# Tuning a minibinder against a bacterial DUF218 protein

Our target was a bacterial DUF218 domain-containing protein. Its binding site was mostly helical, with hydrophobic side chains lying beside lysines and arginines, and a few loops completing the surface.

The target sequence, possibly one domain of the protein: MNVGIVCGYGIVADERLVAYVRCVIEYASAHQLDTLILCGGQTIREEKRTEAETLREIMGDDVVRFHLLMEETSISTLHNLLYSRQLIETRRLPVKSVTIFCDTLRFMKVFCLTKLLFHAYSAQVVSFQRKEPLFMYALQLPFTLLQCVGAVCPPFERLLLRCRKLAAKSQQTR

The starting design, a 66-residue minibinder: SPEQLMVLVMQLEIADAPYYNPELVIIEEKDGVFYFRFKDYNGKIVEFKTRDFKEFLDFVLEQADN

The two are predicted to dock like this:
């Protein structure tokens, strides 16, 4: 099976998220991906809907075009990829190729994590254009370093997860 | 120091979260004193200060798990 891994980017179905999902569907159809893993858990405490469910809802009728797998536990990019790999391995899926989808802001992070977590697979990263301030790209360097260390060091991975849980429990101001 | 580095790591990972607000989650170290402040969804404020890094880390991680 040719698997697409779709990173989660919130529970608000704004124009950016709808465009992201549309680009994912177009790419997956054009490149004959038969399976999509939709990633992302509950990142807002008062909202039961997960980021993966939000992706599925935006797909709408297009859900019937793919075999969908739901990864609804992760709350970071590291965990989107780590838990998708765990899902592939625990279900013993016959994976021929892996395509990981992200926006351009997170391309370096996703690329590095893919090399660390999916080295045993024929894996590639596909990104879609997103306009962000230049300083946000600079911030991705330290964020990438931390998550890459988490990918190879289980005690550190557990620390990073707990930090994300604190952020998710805080009062939302946006 | 290793404790200061750990505080920086925690600050950076929290800041990478898409809904992070610096007024709601504060982790810092100044002059050997570790400080934590957290405001949850209900507006409840949890605050903790100590010079013992192990005590500090245990407290902060307990809040993450609950």
């Amino acid at each position: 099976m040719n698997v697409g891994i779709v990173c989660g980017y919130g529970i608000v179905a704004d124009e950016r998220l709808v465009a992201y999902v549309r680009c994912v569907i177009e790419y997956a159809s054009a490149h004959q991906l038969d399976t999509l893993i939709l990633c992302g858990g509950q990142t807002i405490r008062e909202e039961k809907r997960t980021e993966a469910e939000t992706l599925r809802e935006i797909m709408g009728d297009d859900v019937v075009r793919f075999h969908l797998l739901m990864e609804e536990t992760s709350i970071s990019t590291l965990h989107n990829l780590l838990y998708s790999r765990q899902l592939i391995e625990t279900r013993r899926l016959p994976v021929k190729s892996v395509t990981i989808f992200c926006d351009t802001l997170r391309f370096m992070k996703v690329f590095c994590l893919t090399k660390l977590l999916f080295h045993a697979y024929s894996a590639q990263v596909v990104s879609f254009q997103r306009k962000e301030p230049l300083f946000m790209y600079a911030l991705q360097l330290p964020f990438t370093l931390l998550q890459c260390v988490g990918a190879v060091c289980p005690p550190f991975e557990r620390l990073l997860l707990r930090c994300r849980k604190l952020a998710a429990k805080s009062q939302q101001t946006r | 120091s290793p404790e200061q580095l750990m505080v920086l790591v925690m600050q950076l990972e929290i800041a990478d979260a898409p809904y992070y607000n610096p007024e709601l989650v504060i982790i810092e170290e100044k002059d050997g004193v570790f400080y934590f402040r957290f405001k949850d969804y209900n507006g409840k404020i949890v605050e903790f200060k100590t010079r013992d890094f192990k005590e500090f880390l245990d407290f902060v991680l307990e809040q993450a798990d609950n």

Every structure and binding effect here was predicted; none was measured. A script chose the mutations, applying each set to the best design so far, the current lead. Mutated residues always belonged to the binder.

## Trial 1: Glu13 to Tyr, Asn21 to Gln

We began in the binder's first helix, where Glu13 formed a salt bridge with target Arg164, hydrogen-bonded to Gln147, and lay against Leu160 and Cys163. Binder loop residue Asn21 had no steady contact.

Our model estimated that the pair greatly diminished binding. No reliable binding arrangement emerged. A bulky, neutral ring may have suited the arginine poorly, though the two mutations could not be separated.

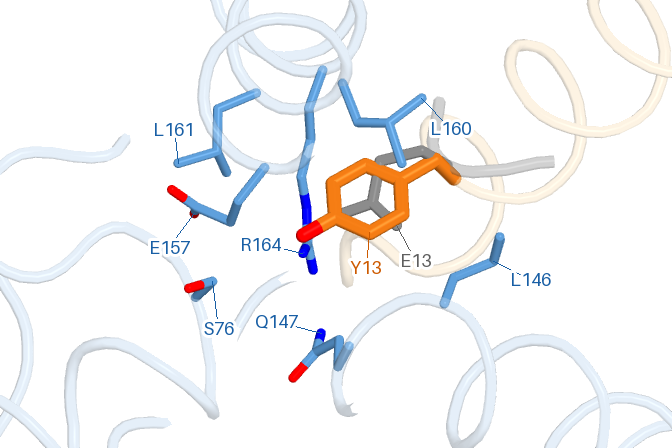
Glu13 to Tyr near target Gln147 and Arg164, with the old side chain gray, the new one orange and target residues blue. In every panel, a dashed line is a polar contact in that particular model; the text counts only contacts that most of the models share.

## Trial 2: Glu3 to Lys, Phe48 to Met

Neither Glu3, in the first helix, nor Phe48, in the third strand, consistently touched the target.

With these mutations, the binder was predicted to grip better, and it became the current lead. Both positions stayed off the interface, while binder Met10 gained contact with target Leu159. The helix may have settled differently, but the contacts offered no direct explanation.

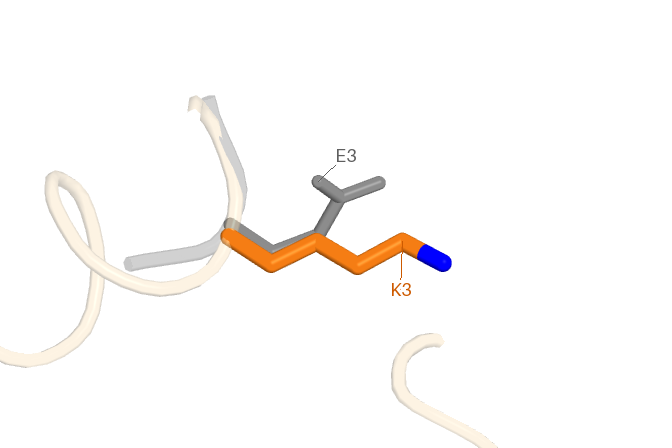
Glu3 to Lys, with no target residue near enough to draw.

## Trial 3: Ala17 to Glu, Tyr41 to Glu

Both residues sat in loops, Ala17 against target Arg164 and Tyr41 against target Arg45 and Glu46.

As for this pair, predicted binding suffered badly. Glu41 made a salt bridge with target Arg45, but Glu17 only grazed Arg164, and binder Met10 and Tyr19 lost contacts. Disturbing those neighbors may have cost more than the new charge pair returned.

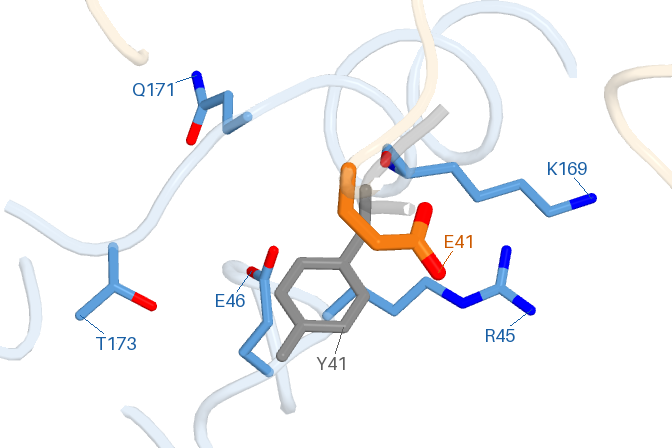
Tyr41 to Glu beside target Arg45 and Glu46.

## Trial 4: Met6 to Gln, Leu12 to Lys

Along the first helix, Met6 rested on target Leu159, and Leu12 on target Leu146.

Our model estimated that these mutations sharply weakened binding. Neither new residue held a steady contact, and the binder sat differently on the target. Polar side chains were probably poor partners for the two leucines.

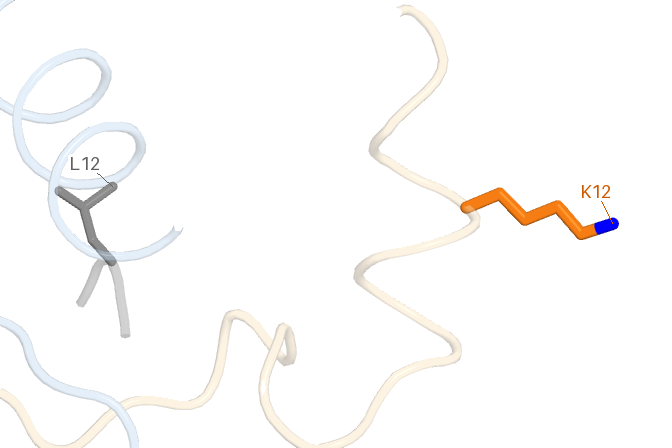
Leu12 to Lys, with the old binder overlaid on the new pose and no target residue within drawing range.

## Trial 5: Met10 to Phe, Glu13 to Asp

Met10 touched target Leu159 and Cys163. One helical turn along, Glu13 linked target Gln147 and Arg164.

With both replaced, the binder was expected to grip far worse. Phe10 kept the same partners, and Asp13 kept the salt bridge, but the hydrogen bond to target Gln147 passed to binder Asp16. Binder Leu12 also left target Leu146. The shorter acid or the stiffer ring may have shifted the helix.

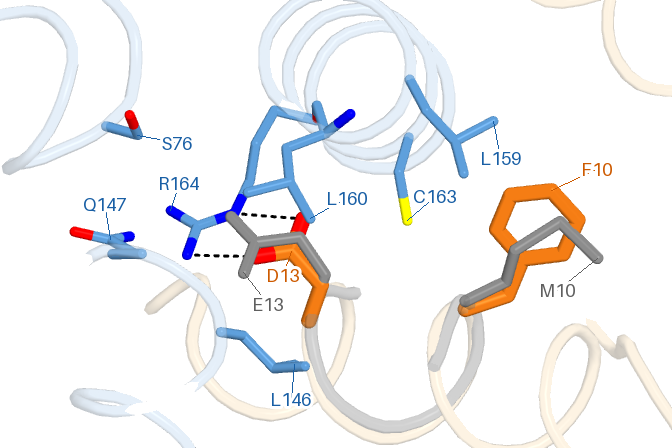
Glu13 to Asp and Met10 to Phe among target Gln147, Leu159, Cys163 and Arg164.

## Trial 6: Leu12 to Ile, Gln63 to Met

Leu12 lay on target Leu146, while Gln63, in the second helix, made a backbone hydrogen bond with target Lys169.

On these changes, computed binding suffered heavily. The binder could not be placed with confidence. Isoleucine branches close to the backbone and suits helices less than leucine, which may have mattered, although Met63 could also have been responsible.

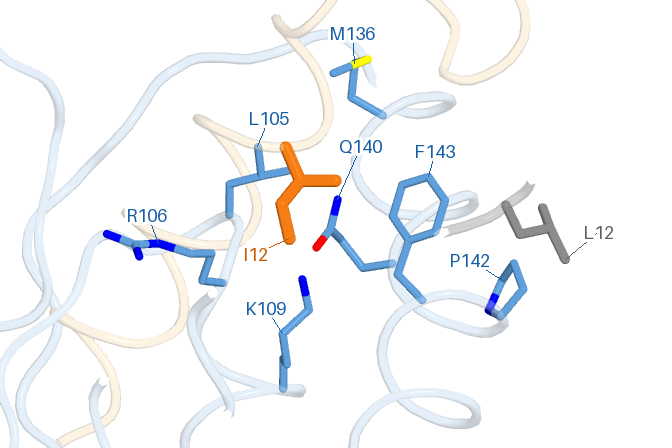
Leu12 to Ile, overlaid on the earlier design's pose, near target Pro142 and Phe143.

## Trial 7: Glu13 to Met, Ala15 to Gly

Glu13 held its polar links to target Gln147 and Arg164, while nearby Ala15 merely brushed target Phe143.

Our model estimated a large drop in binding. Met13 reached target Phe156, Leu159, Leu160 and Cys163, but gave up the salt bridge and the Gln147 bond. Extra hydrophobic contact apparently did not compensate, and glycine may also have loosened the helix.

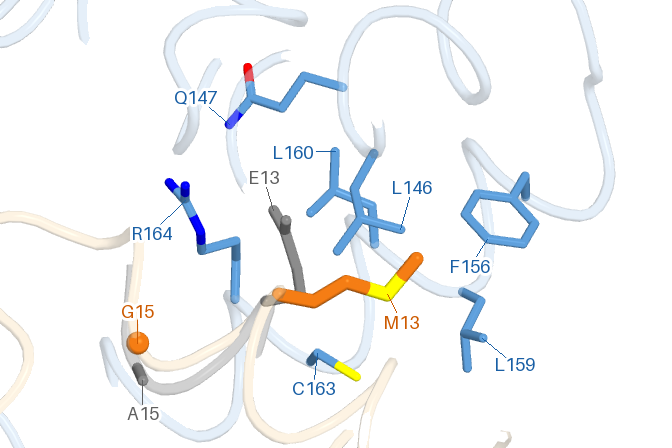
Glu13 to Met and Ala15 to Gly, with target Phe156, Leu160 and Arg164.

## Trial 8: Glu13 to Met, Asp65 to Glu

The same Glu13 mutation now came with a change at Asp65, the second helix's salt-bridge partner for target Arg162.

With this combination, the modelled grip was far worse. Glu65 paired with both target Arg162 and Lys165, while Met13 again traded polar links for hydrophobic ones. Seeing that loss without Gly15 strengthened the case against methionine.

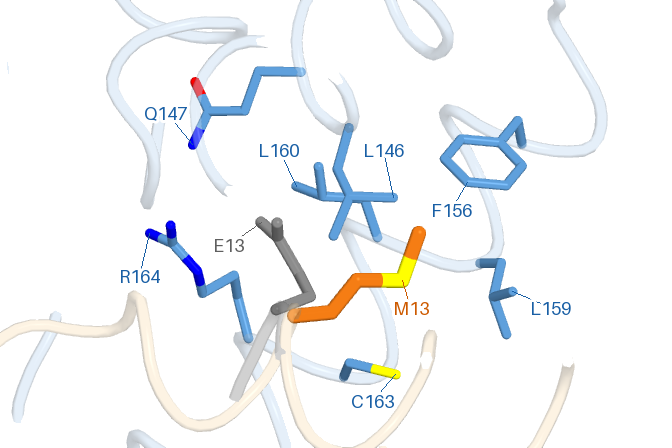
Glu13 to Met amid target Gln147, Leu159 and Arg164.

## Trial 9: Asp16 to Glu, Asp65 to Glu

Asp16, at the end of the first helix, bridged target Lys109 and Arg164 and touched Phe143. Asp65 paired with target Arg162.

When both acids were lengthened, predicted binding suffered. Glu16 retained its partners, and Glu65 added target Lys165, so the contacts did not explain the decline.

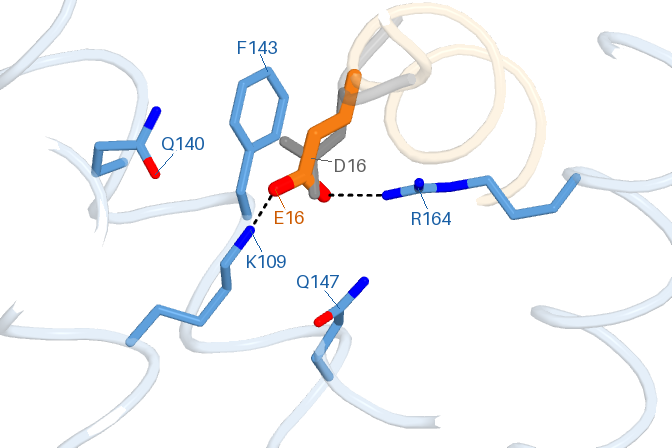
Asp16 to Glu beside target Lys109, Phe143 and Arg164.

## Trial 10: Asp16 to Tyr, Leu24 to Phe

Asp16 linked target Lys109 and Arg164, and the loop residue Leu24 leaned on target Ser170 and Gln172.

Our model estimated that the two aromatic rings severely reduced binding. It found no dependable placement for the binder. Removing an acid from between two positive charges was a plausible cause, though added bulk at either position could have contributed.

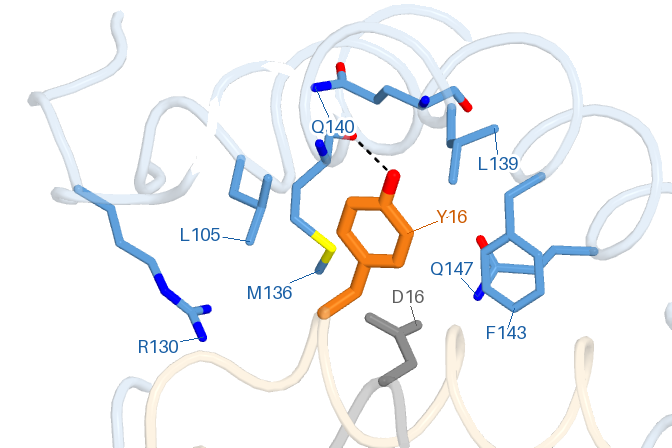
Asp16 to Tyr near target Leu139, Gln140 and Phe143.

## Trial 11: Glu13 to Ser, Ala64 to Met

Glu13 spanned target Gln147 and Arg164. In the second helix, Ala64 touched target Arg162 and Leu166 and made a backbone hydrogen bond with Lys169.

With these swaps, the binder was predicted to hold far less well. Ser13 reached only target Cys163, while Met64 gained Cys163 but lost the Lys169 bond. Serine probably lacked both the reach and the charge of glutamate.

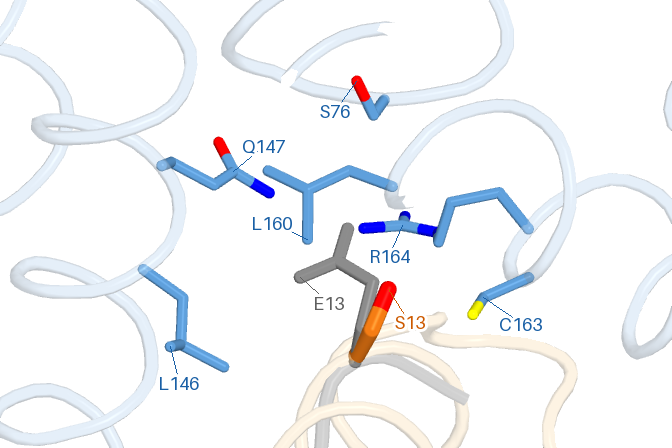
Glu13 to Ser with target Gln147, Cys163 and Arg164.

## Trial 12: Leu24 to Asp, Asp52 to Asn

Both were loop positions. Leu24 touched target Ser170 and Gln172, and Asp52 had no lasting contact.

For this pair, predicted binding improved, and the variant became the current lead. Asp24 only skimmed target Ser170, and Asn52 stayed off the interface. Binder Glu13 regained a backbone hydrogen bond with target Arg164, while binder Tyr19 lost one with target Gln171. A small repositioning may have helped, but neither mutation could be credited alone.

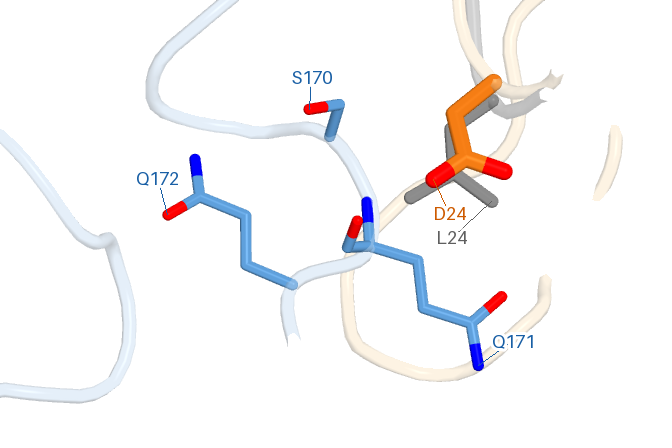
Leu24 to Asp beside target Ser170, Gln171 and Gln172.

## Trial 13: Leu12 to Ala, Glu13 to Lys

In the new lead, Leu12 still met target Leu146, and Glu13 still engaged target Gln147 and Arg164.

Our model estimated that these mutations cut binding drastically. No trustworthy complex was found. Lysine likely faced repulsion from target Arg164, while alanine offered Leu146 little surface.

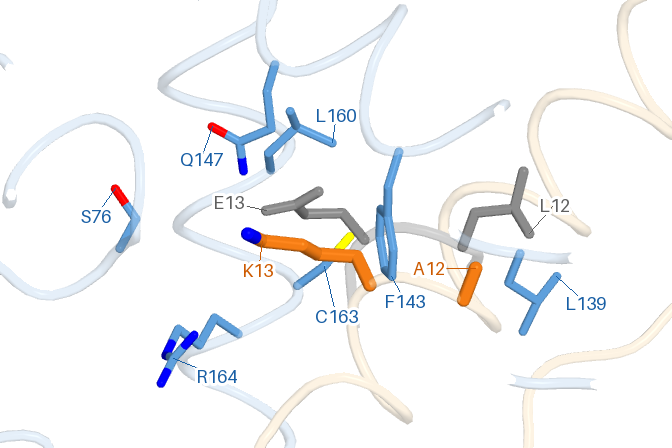
Glu13 to Lys and Leu12 to Ala near target Phe143, Gln147 and Arg164.

## Trial 14: Ala17 to Leu, Phe38 to Val

Ala17 adjoined target Arg164, and Phe38, in the second strand, covered target Leu166, Lys169 and Ser170.

With both changed, the computed grip was much weaker. Leu17 added contact with target Ala167, but Val38 scarcely reached Ser170, and binder Tyr41 and Ala64 lost their backbone bonds with target Lys169. The ring may have supported that whole edge of the interface.

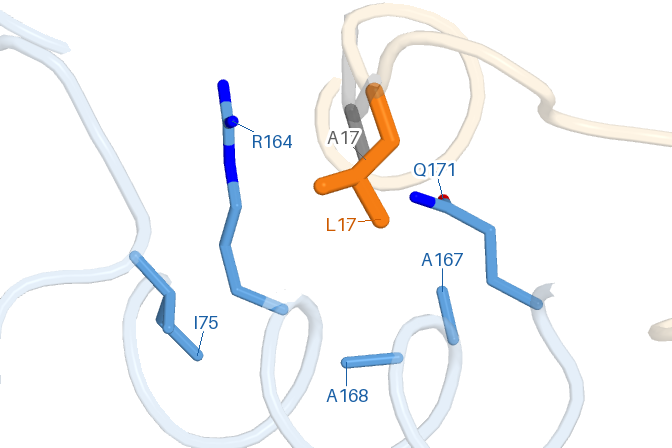
Ala17 to Leu beside target Arg164 and Ala167.

## Trial 15: Ala15 to Gly, Tyr19 to Phe

Ala15 lightly touched target Phe143. The loop residue Tyr19 nestled against target Gly10, Ile11 and Ile44, hydrogen-bonding to the Ile11 backbone.

Here, predicted binding suffered. Phe19, lacking the hydroxyl, lost that bond and both isoleucines, keeping target Gly10 and picking up Gln171. The hydroxyl may have anchored the ring, although glycine's flexibility could also have played a part.

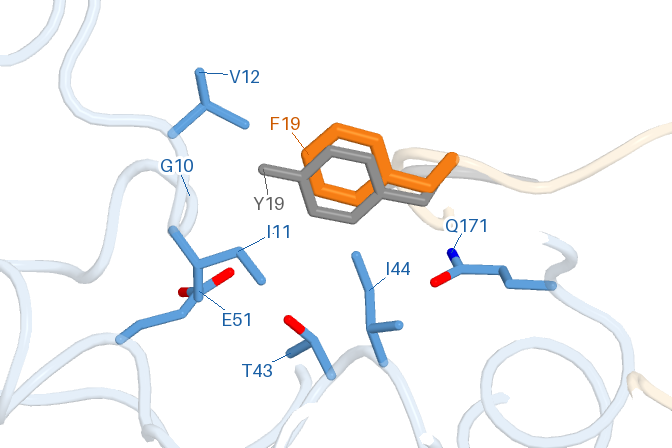
Tyr19 to Phe among target Gly10, Ile11, Ile44 and Gln171.

## Trial 16: Glu13 to Met, Ala17 to Glu

Both original residues met target Arg164, Glu13 through a salt bridge and Ala17 through simple packing.

Our model estimated that the pair greatly lowered binding. Met13 lay on the target's hydrophobic patch, Glu17 touched target Arg164 without bridging to it, and binder Asp16 lost its own bridge to that arginine. An acid at position 17 apparently could not stand in for one at 13.

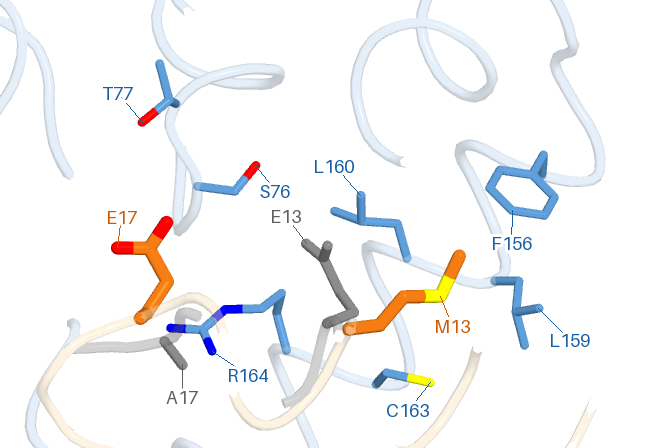
Glu13 to Met and Ala17 to Glu with target Phe156, Leu160 and Arg164.

## The best design and what this target wanted

The best design came from trial 12 and carried Glu3 to Lys, Leu24 to Asp, Phe48 to Met and Asp52 to Asn. It was predicted to bind far better than the start, with a confidently modelled interface, although none of its new side chains made substantial target contact.

Its sequence: SPKQLMVLVMQLEIADAPYYNPEDVIIEEKDGVFYFRFKDYNGKIVEMKTRNFKEFLDFVLEQADN

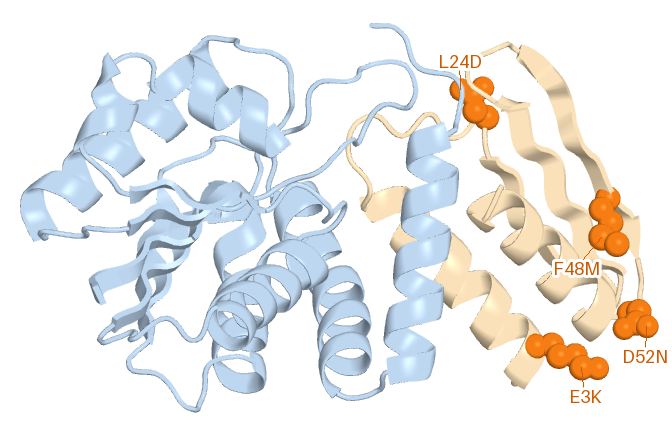
The whole final complex, with the target pale blue, the binder pale orange and side chains differing from the start as orange spheres.

So what did the predictions favor? Mutations came in pairs, so these lessons remained inferences. At the center, the favored binder offered two precisely sized acids: Glu13 for target Gln147 and Arg164, and Asp16 for target Lys109 and Arg164. Beside them, hydrophobic binder residues Met6, Val9, Met10, Leu12 and Ile14 covered target Leu146, Phe156, Leu159 and Cys163.

Around that core, the predictions favored a small binder residue at 17, Tyr19 with its hydroxyl on the target's Ile11 backbone, and aromatic Phe38 against target Leu166 and Lys169. The binder's far end supplied backbone hydrogen bonds to target Lys169 and an acid for Arg162.

They argued against replacing either central acid, even with the other acid, putting polar residues on the hydrophobic face, or shrinking Phe38. Extra salt bridges at the rim did not rescue the variants that gained them. The predicted gains came from changes at or beyond the edge of the interface that left its core intact.